# Recognition of a bacterial PIN domain protein by a helical minibinder

The target, a bacterial PIN domain-containing protein: MRVLLDTNVLLWWLFDDERLTREATELIADVDNTVYVSAVSAFEIATKSSIGKLSVPGDLAELITKNAFDEMPVTVSHGLEVARLPLHHRDPFDRLLIAQARCESLTLLTGDTKLESYEVKVITVG

The starting 65-residue binder: SRTPEERRYRLANNALRRMLRAARKEGRPRDEVEELERLLRLLETGARPAAEVERRYDAWVRRRR

Modelled complex:
């Protein structure tokens, strides 16, 4: 399975947060699954940290590397795909993650049930 | 996890298992793969504290560019 973590799920994994369900934990822990972390999540974390709305667990790039997660860059096609999404909600970070999951045929692992309304494979966790 | 030690073990174990799979798939040098296998065994058998195994794994990651 090729899995894309939303930002909260990534942080819950890195902090061993109890909000991460057993199902999500097992999917991320399964070494046969490819686990992607988006540059969108790095951007979201950096942006929210700079305005005091989020604490990071240290060097995010180092944490991604030591977990052997794969990075998912943002392409022009990913950015343009956002315009084709229905307006179910307004969070631009979530919308870009959904666009990436659609473009790259990834399963999005998210704690946000609102994302189930998009035409993308979603596993809602938390 | 419930305790710092349990959390450290779970994260280190998953990290090592995933990295070992990636290193084998990428065809990394045999000595690098063997070090990962040794670290995983030390962690899983409890032969060394998880904190010590994690420190050695972190050093291994930093040497790999």

Binder helix 1 lay across target W13, D16 and the stretch from I28 to N33, and also reached A68 and F69. Binder helix 3 faced target E62 and K66. Nothing here was measured experimentally: all structures and binding effects were computational predictions.

## Round 1: R18→N/D58→H

Predicted affinity fell sharply after R18→N/D58→H. Binder R18, in helix 1, had hydrogen-bonded to the target backbone at I28, D30 and N33, while binder D58, in helix 3, had paired with target K66. The variant could not be placed reliably. Asparagine's short reach and the missing carboxylate could each have contributed.

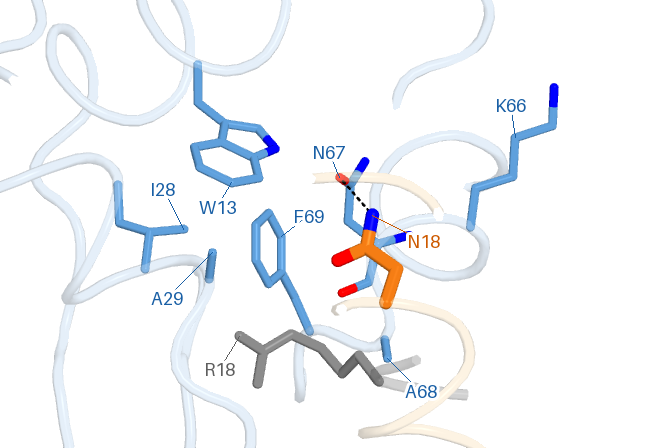
R18→N near target W13, I28, A29 and K66 to F69, with the old side chain gray, the new one orange and target residues blue. In every panel, a dashed line is a polar contact in that particular model; the description keeps to bonds found in a majority of the models.

## Round 2: S1→N

The S1→N variant was expected to bind about as tightly as the parent sequence, the best design so far. The binder's terminal serine had no stable partner, and asparagine only grazed target E18. The mutation was not kept.

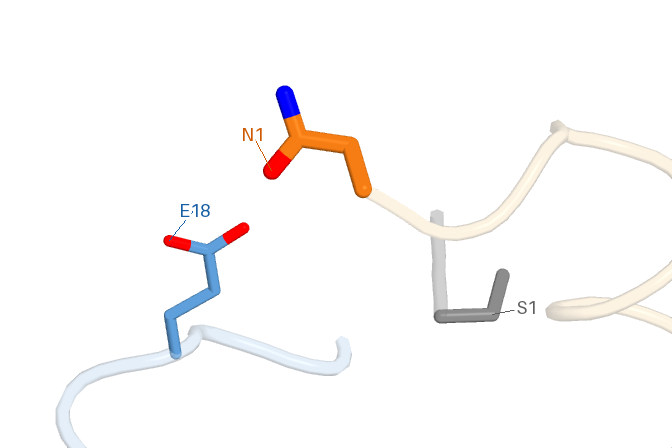
S1→N near target E18, with the old binder overlaid on the new pose.

## Round 3: R21→H

Modelled binding strength was far higher with R21→H. In binder helix 1, histidine preserved arginine's packing and backbone hydrogen bond with target V31 but gave up the salt bridge to target D32. Elsewhere, binder R2 gained hydrogen bonds to target D16 and E18, and binder A15 met target K66. The compact ring may have let the helix seat better. This variant became the parent sequence.

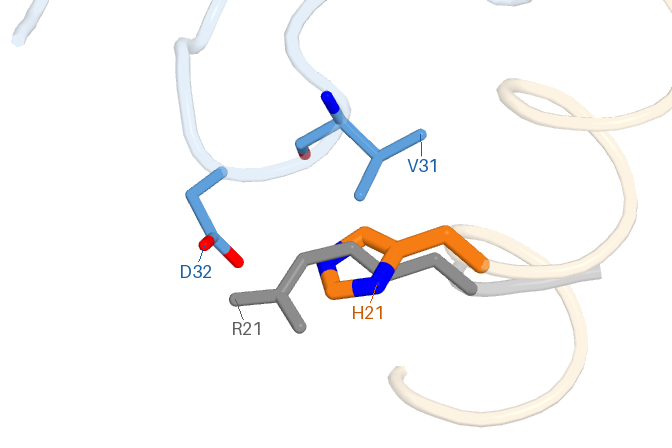
R21→H beside target V31 and D32.

## Round 4: R2→L

Relative to the parent sequence, R2→L was predicted to bind far worse. From the binder's N-terminal loop, R2 had formed a salt bridge with target D16 and hydrogen bonds with D16 and E18. Leucine made no lasting contact, presumably because a hydrocarbon offered little to this acidic loop.

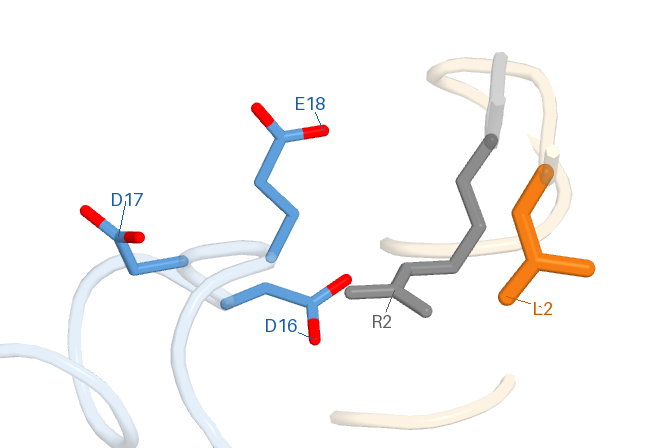
R2→L beside target D16, D17 and E18.

## Round 5: R17→W/Y57→D

Carrying R17→W/Y57→D, the binder was expected to attach far less firmly. Binder R17, in helix 1, had only brushed target V31, whereas Y57, in helix 3, had rested against target K66 and hydrogen-bonded to its backbone. No dependable bound arrangement emerged. Losing tyrosine was a plausible cause, but the mutations were not separated.

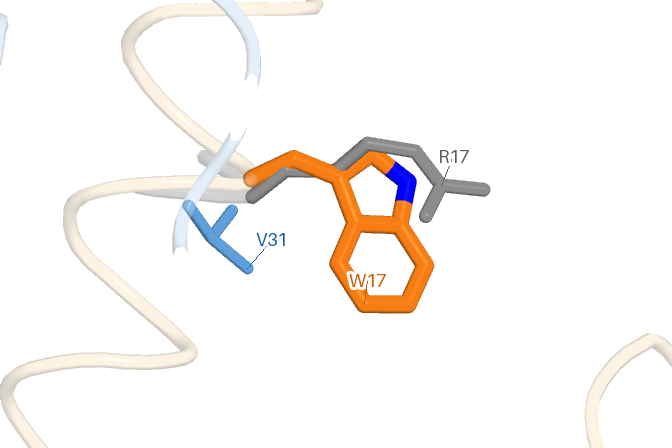
R17→W near target V31, with the variant overlaid on the earlier pose.

## Round 6: E54→K

For E54→K, computed affinity was far below that of the parent sequence. The glutamate in binder helix 3 had formed a salt bridge with target K66. Lysine put two positive charges together, probably turning attraction into repulsion.

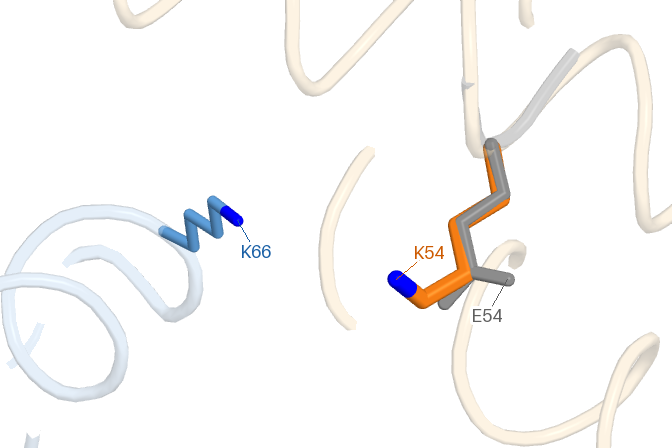
E54→K beside target K66.

## Round 7: E54→D

Predicted affinity improved greatly after E54→D. Aspartate retained the salt bridge to target K66, and binder M19 gained packing against target T65. An acid shorter by one methylene may have drawn the surfaces closer. The mutation joined H21 in the parent sequence.

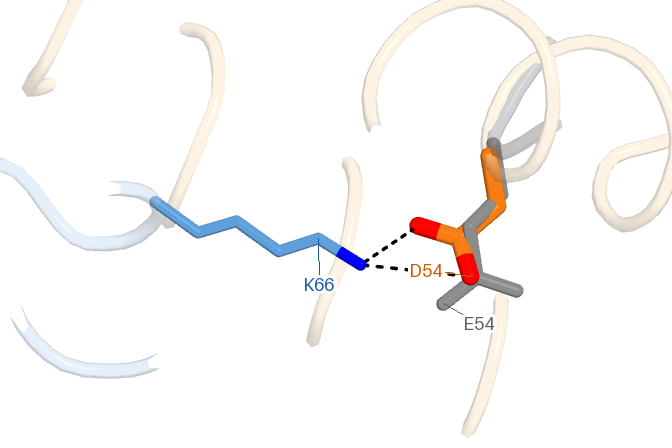
E54→D beside target K66.

## Round 8: M19→V

The M19→V variant was expected to bind much more weakly than the parent sequence. Methionine in binder helix 1 had spanned target T65 and A68, while valine reached only A68. The lost reach may have mattered, as may valine's β-branching, which suits helices poorly.

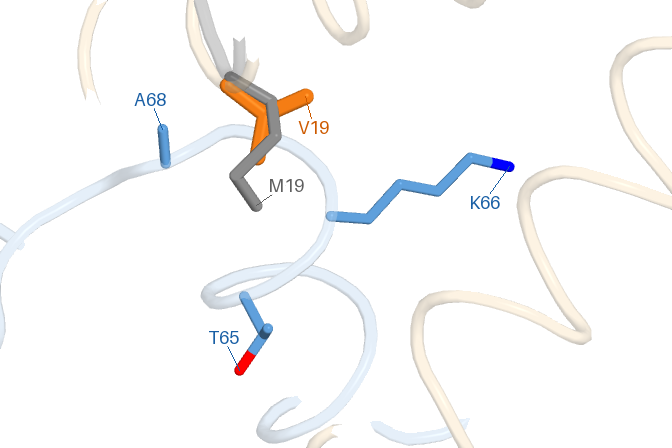
M19→V near target T65, K66 and A68.

## Round 9: R2→H/V61→K

Modelled binding strength was far lower with R2→H/V61→K, and the binder's placement became uncertain. The first mutation removed the arginine paired with target D16. The second put a positive charge in binder helix 3, where valine had nestled against target T65 and K66. Either could have been damaging.

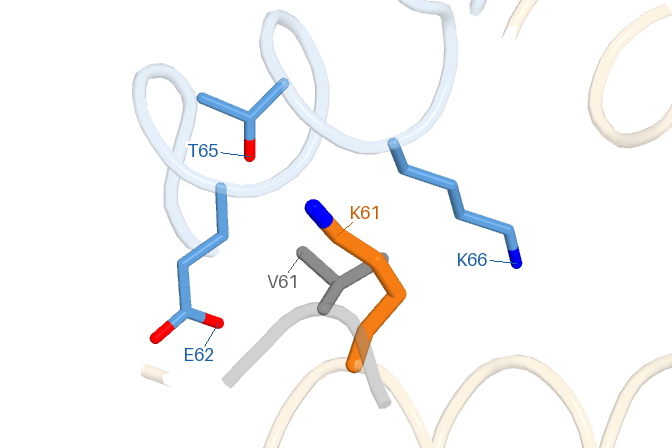
V61→K near target E62, T65 and K66.

## Round 10: R10→H/D54→Q

Relative to the parent sequence, R10→H/D54→Q was predicted to bind far worse. Both helices lost a salt bridge: binder H10 no longer held target D16, and binder Q54 merely skimmed target K66. Largely neutral side chains apparently could not replace the charges, though their separate costs remained unknown.

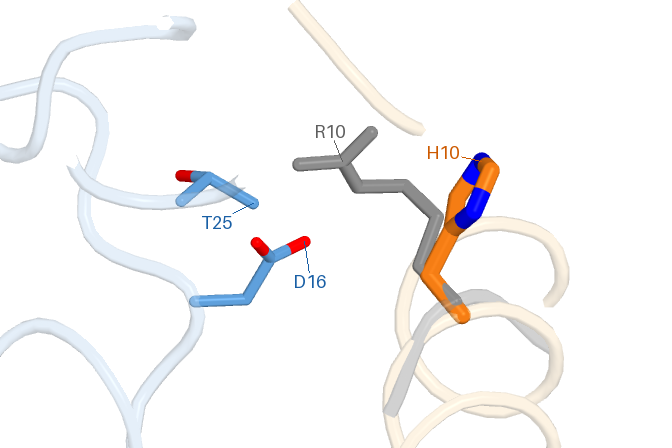
R10→H near target D16 and T25.

## Round 11: S1→R

Carrying S1→R, the binder was expected to attach with about equal firmness. Arginine formed a salt bridge with target E18, but the backbone of binder R2 lost its hydrogen bond to that residue. One interaction may simply have replaced another, and the parent sequence kept serine.

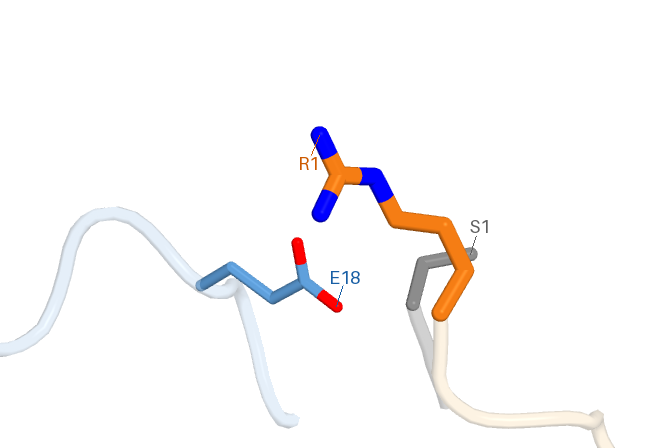
S1→R beside target E18.

## Round 12: R2→M

For R2→M, computed affinity was far lower. Like leucine, methionine failed to maintain the binder's hold on target D16 and E18. A long, flexible side chain was apparently insufficient without the positive charge.

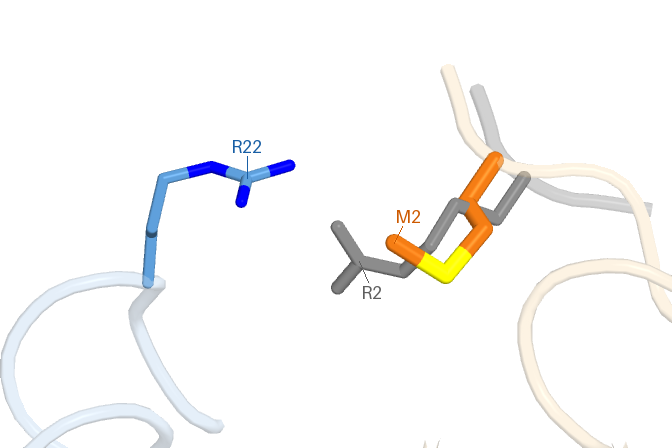
R2→M with target R22, the old binder overlaid on the new pose.

## Round 13: A12→L

Predicted affinity was essentially unchanged after A12→L. Neither residue engaged the target from this position in binder helix 1. Some packing by binder M19 and R65 disappeared without evident cost, and the mutation was not carried forward.

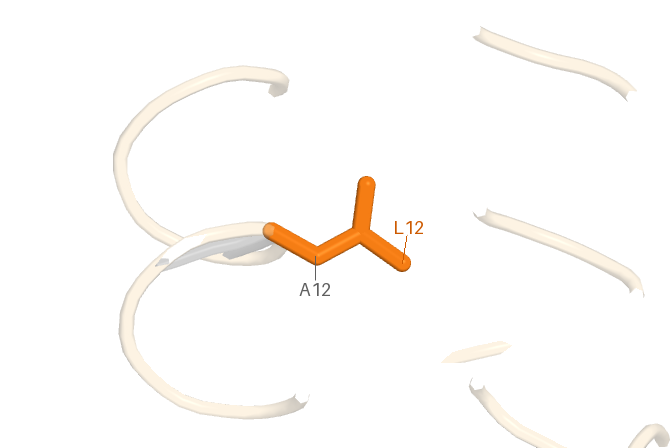
A12→L, with no target residue near enough to be drawn.

## Round 14: H21→T

The H21→T variant was expected to bind more weakly than the parent sequence. Threonine still leaned on target V31 but lacked the hydrogen bond to its backbone, perhaps being too short. That bond alone could not explain the preference for histidine, since arginine had made it too.

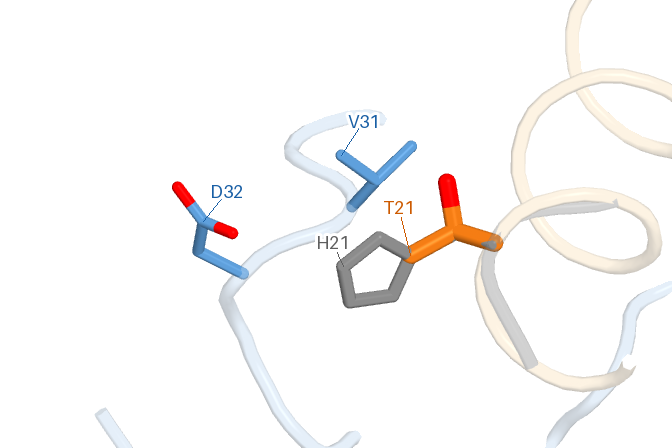
H21→T beside target V31 and D32.

## Round 15: R8→I/N14→F

Modelled binding strength was higher with R8→I/N14→F, both in binder helix 1. Position 8 had no stable target contact before or after. Binder N14 had touched only target W13, whereas phenylalanine covered W13, T25 and A29. This broader nonpolar contact was the likelier cause, although it was not tested alone. Binder R2 lost its hydrogen bonds to the target's acidic loop but kept its salt bridge. Both mutations entered the parent sequence.

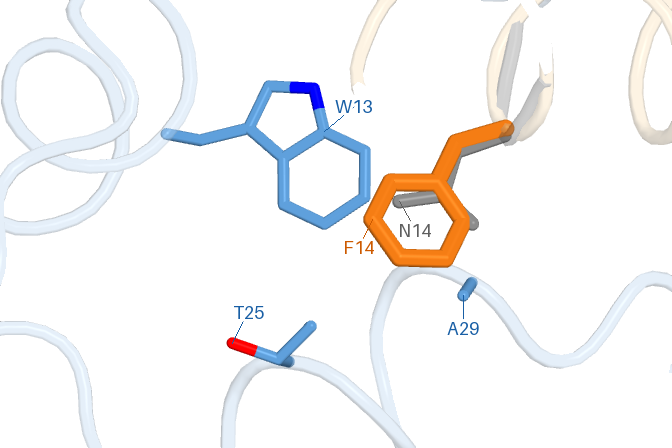
N14→F beside target W13, T25 and A29.

## Round 16: R7→S/M19→A

Relative to the parent sequence, R7→S/M19→A was predicted to bind about the same. In binder helix 1, serine kept arginine's packing against target D16 and added a hydrogen bond, while alanine surrendered methionine's close fit with target T65 and A68. Binder R2 also regained its hydrogen bonds. Gains may have offset losses, or valine's earlier penalty may have reflected shape more than reach. Neither mutation was kept.

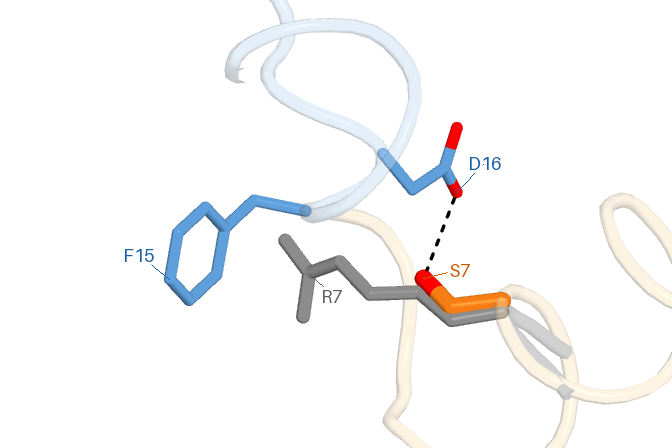
R7→S beside target F15 and D16.

## Round 17: R17→Y

Carrying R17→Y, the binder was expected to attach less firmly. Both side chains made only glancing contact with target V31, so the contacts did not explain the decline.

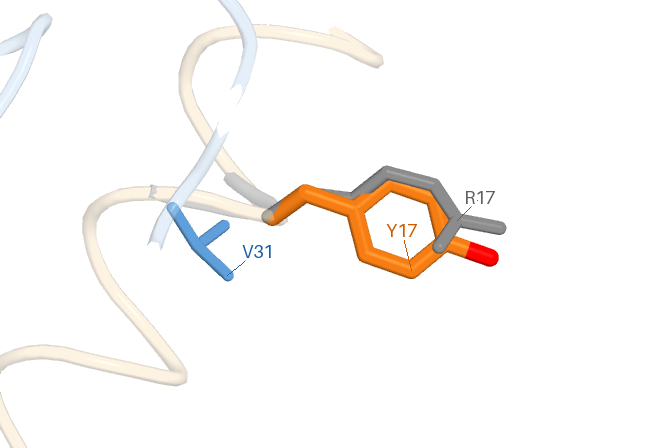
R17→Y near target V31.

## Round 18: L11→H

For L11→H, computed affinity was lower. In the parent sequence, this leucine in binder helix 1 lay against target D16. Histidine only brushed target W13 and L14, and binder A15 lost contact with target N67. The polar ring probably filled the space less well.

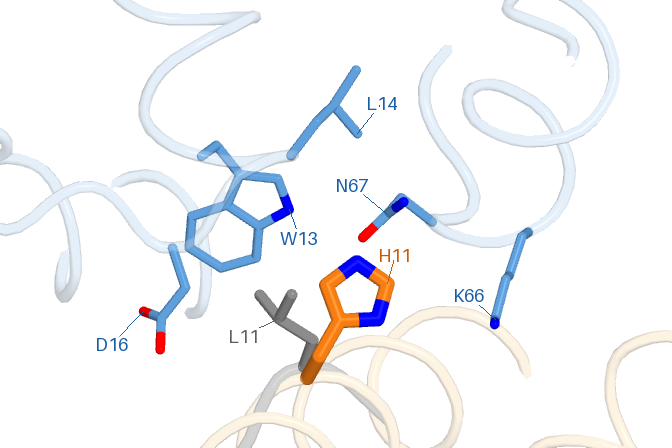
L11→H near target W13, L14, D16, K66 and N67.

## What the predictions favored

The best design came from round 15. It carried R8→I/N14→F/R21→H/E54→D and was predicted to bind far better than the starting binder.

Its sequence: SRTPEERIYRLANFALRRMLHAARKEGRPRDEVEELERLLRLLETGARPAAEVDRRYDAWVRRRR

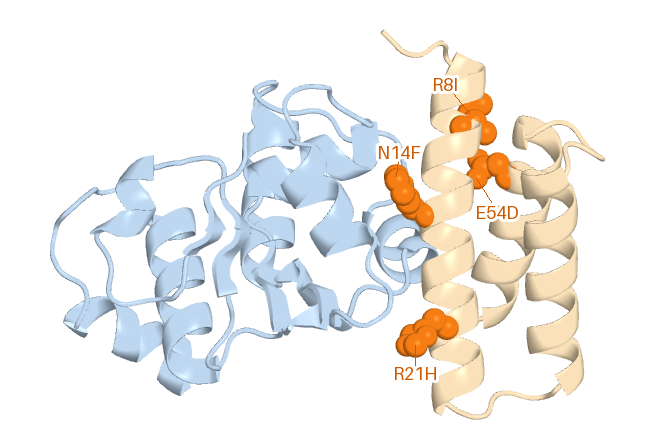
The whole final complex, with the target pale blue, the binder pale orange and the side chains changed by R8→I/N14→F/R21→H/E54→D as orange spheres.

The predictions favored complementary charges at two parts of the site. Binder R2 and R10 paired with target D16, while binder acids at 54 and 58 paired with target K66, with aspartate preferred at 54. Binder R18, H21 and Y57 hydrogen-bonded to the target backbone, and binder L11, F14, M19 and V61 supplied nonpolar packing. The evidence for binder positions 10, 14, 18, 57, 58 and 61 came only from contacts and paired mutations.

Binder positions 1 and 12 tolerated the mutations tried. The choices to avoid, by these predictions, were an uncharged residue at binder position 2, a positive charge at 54, histidine at 11, tyrosine at 17, valine at 19, and threonine or arginine in place of histidine at 21.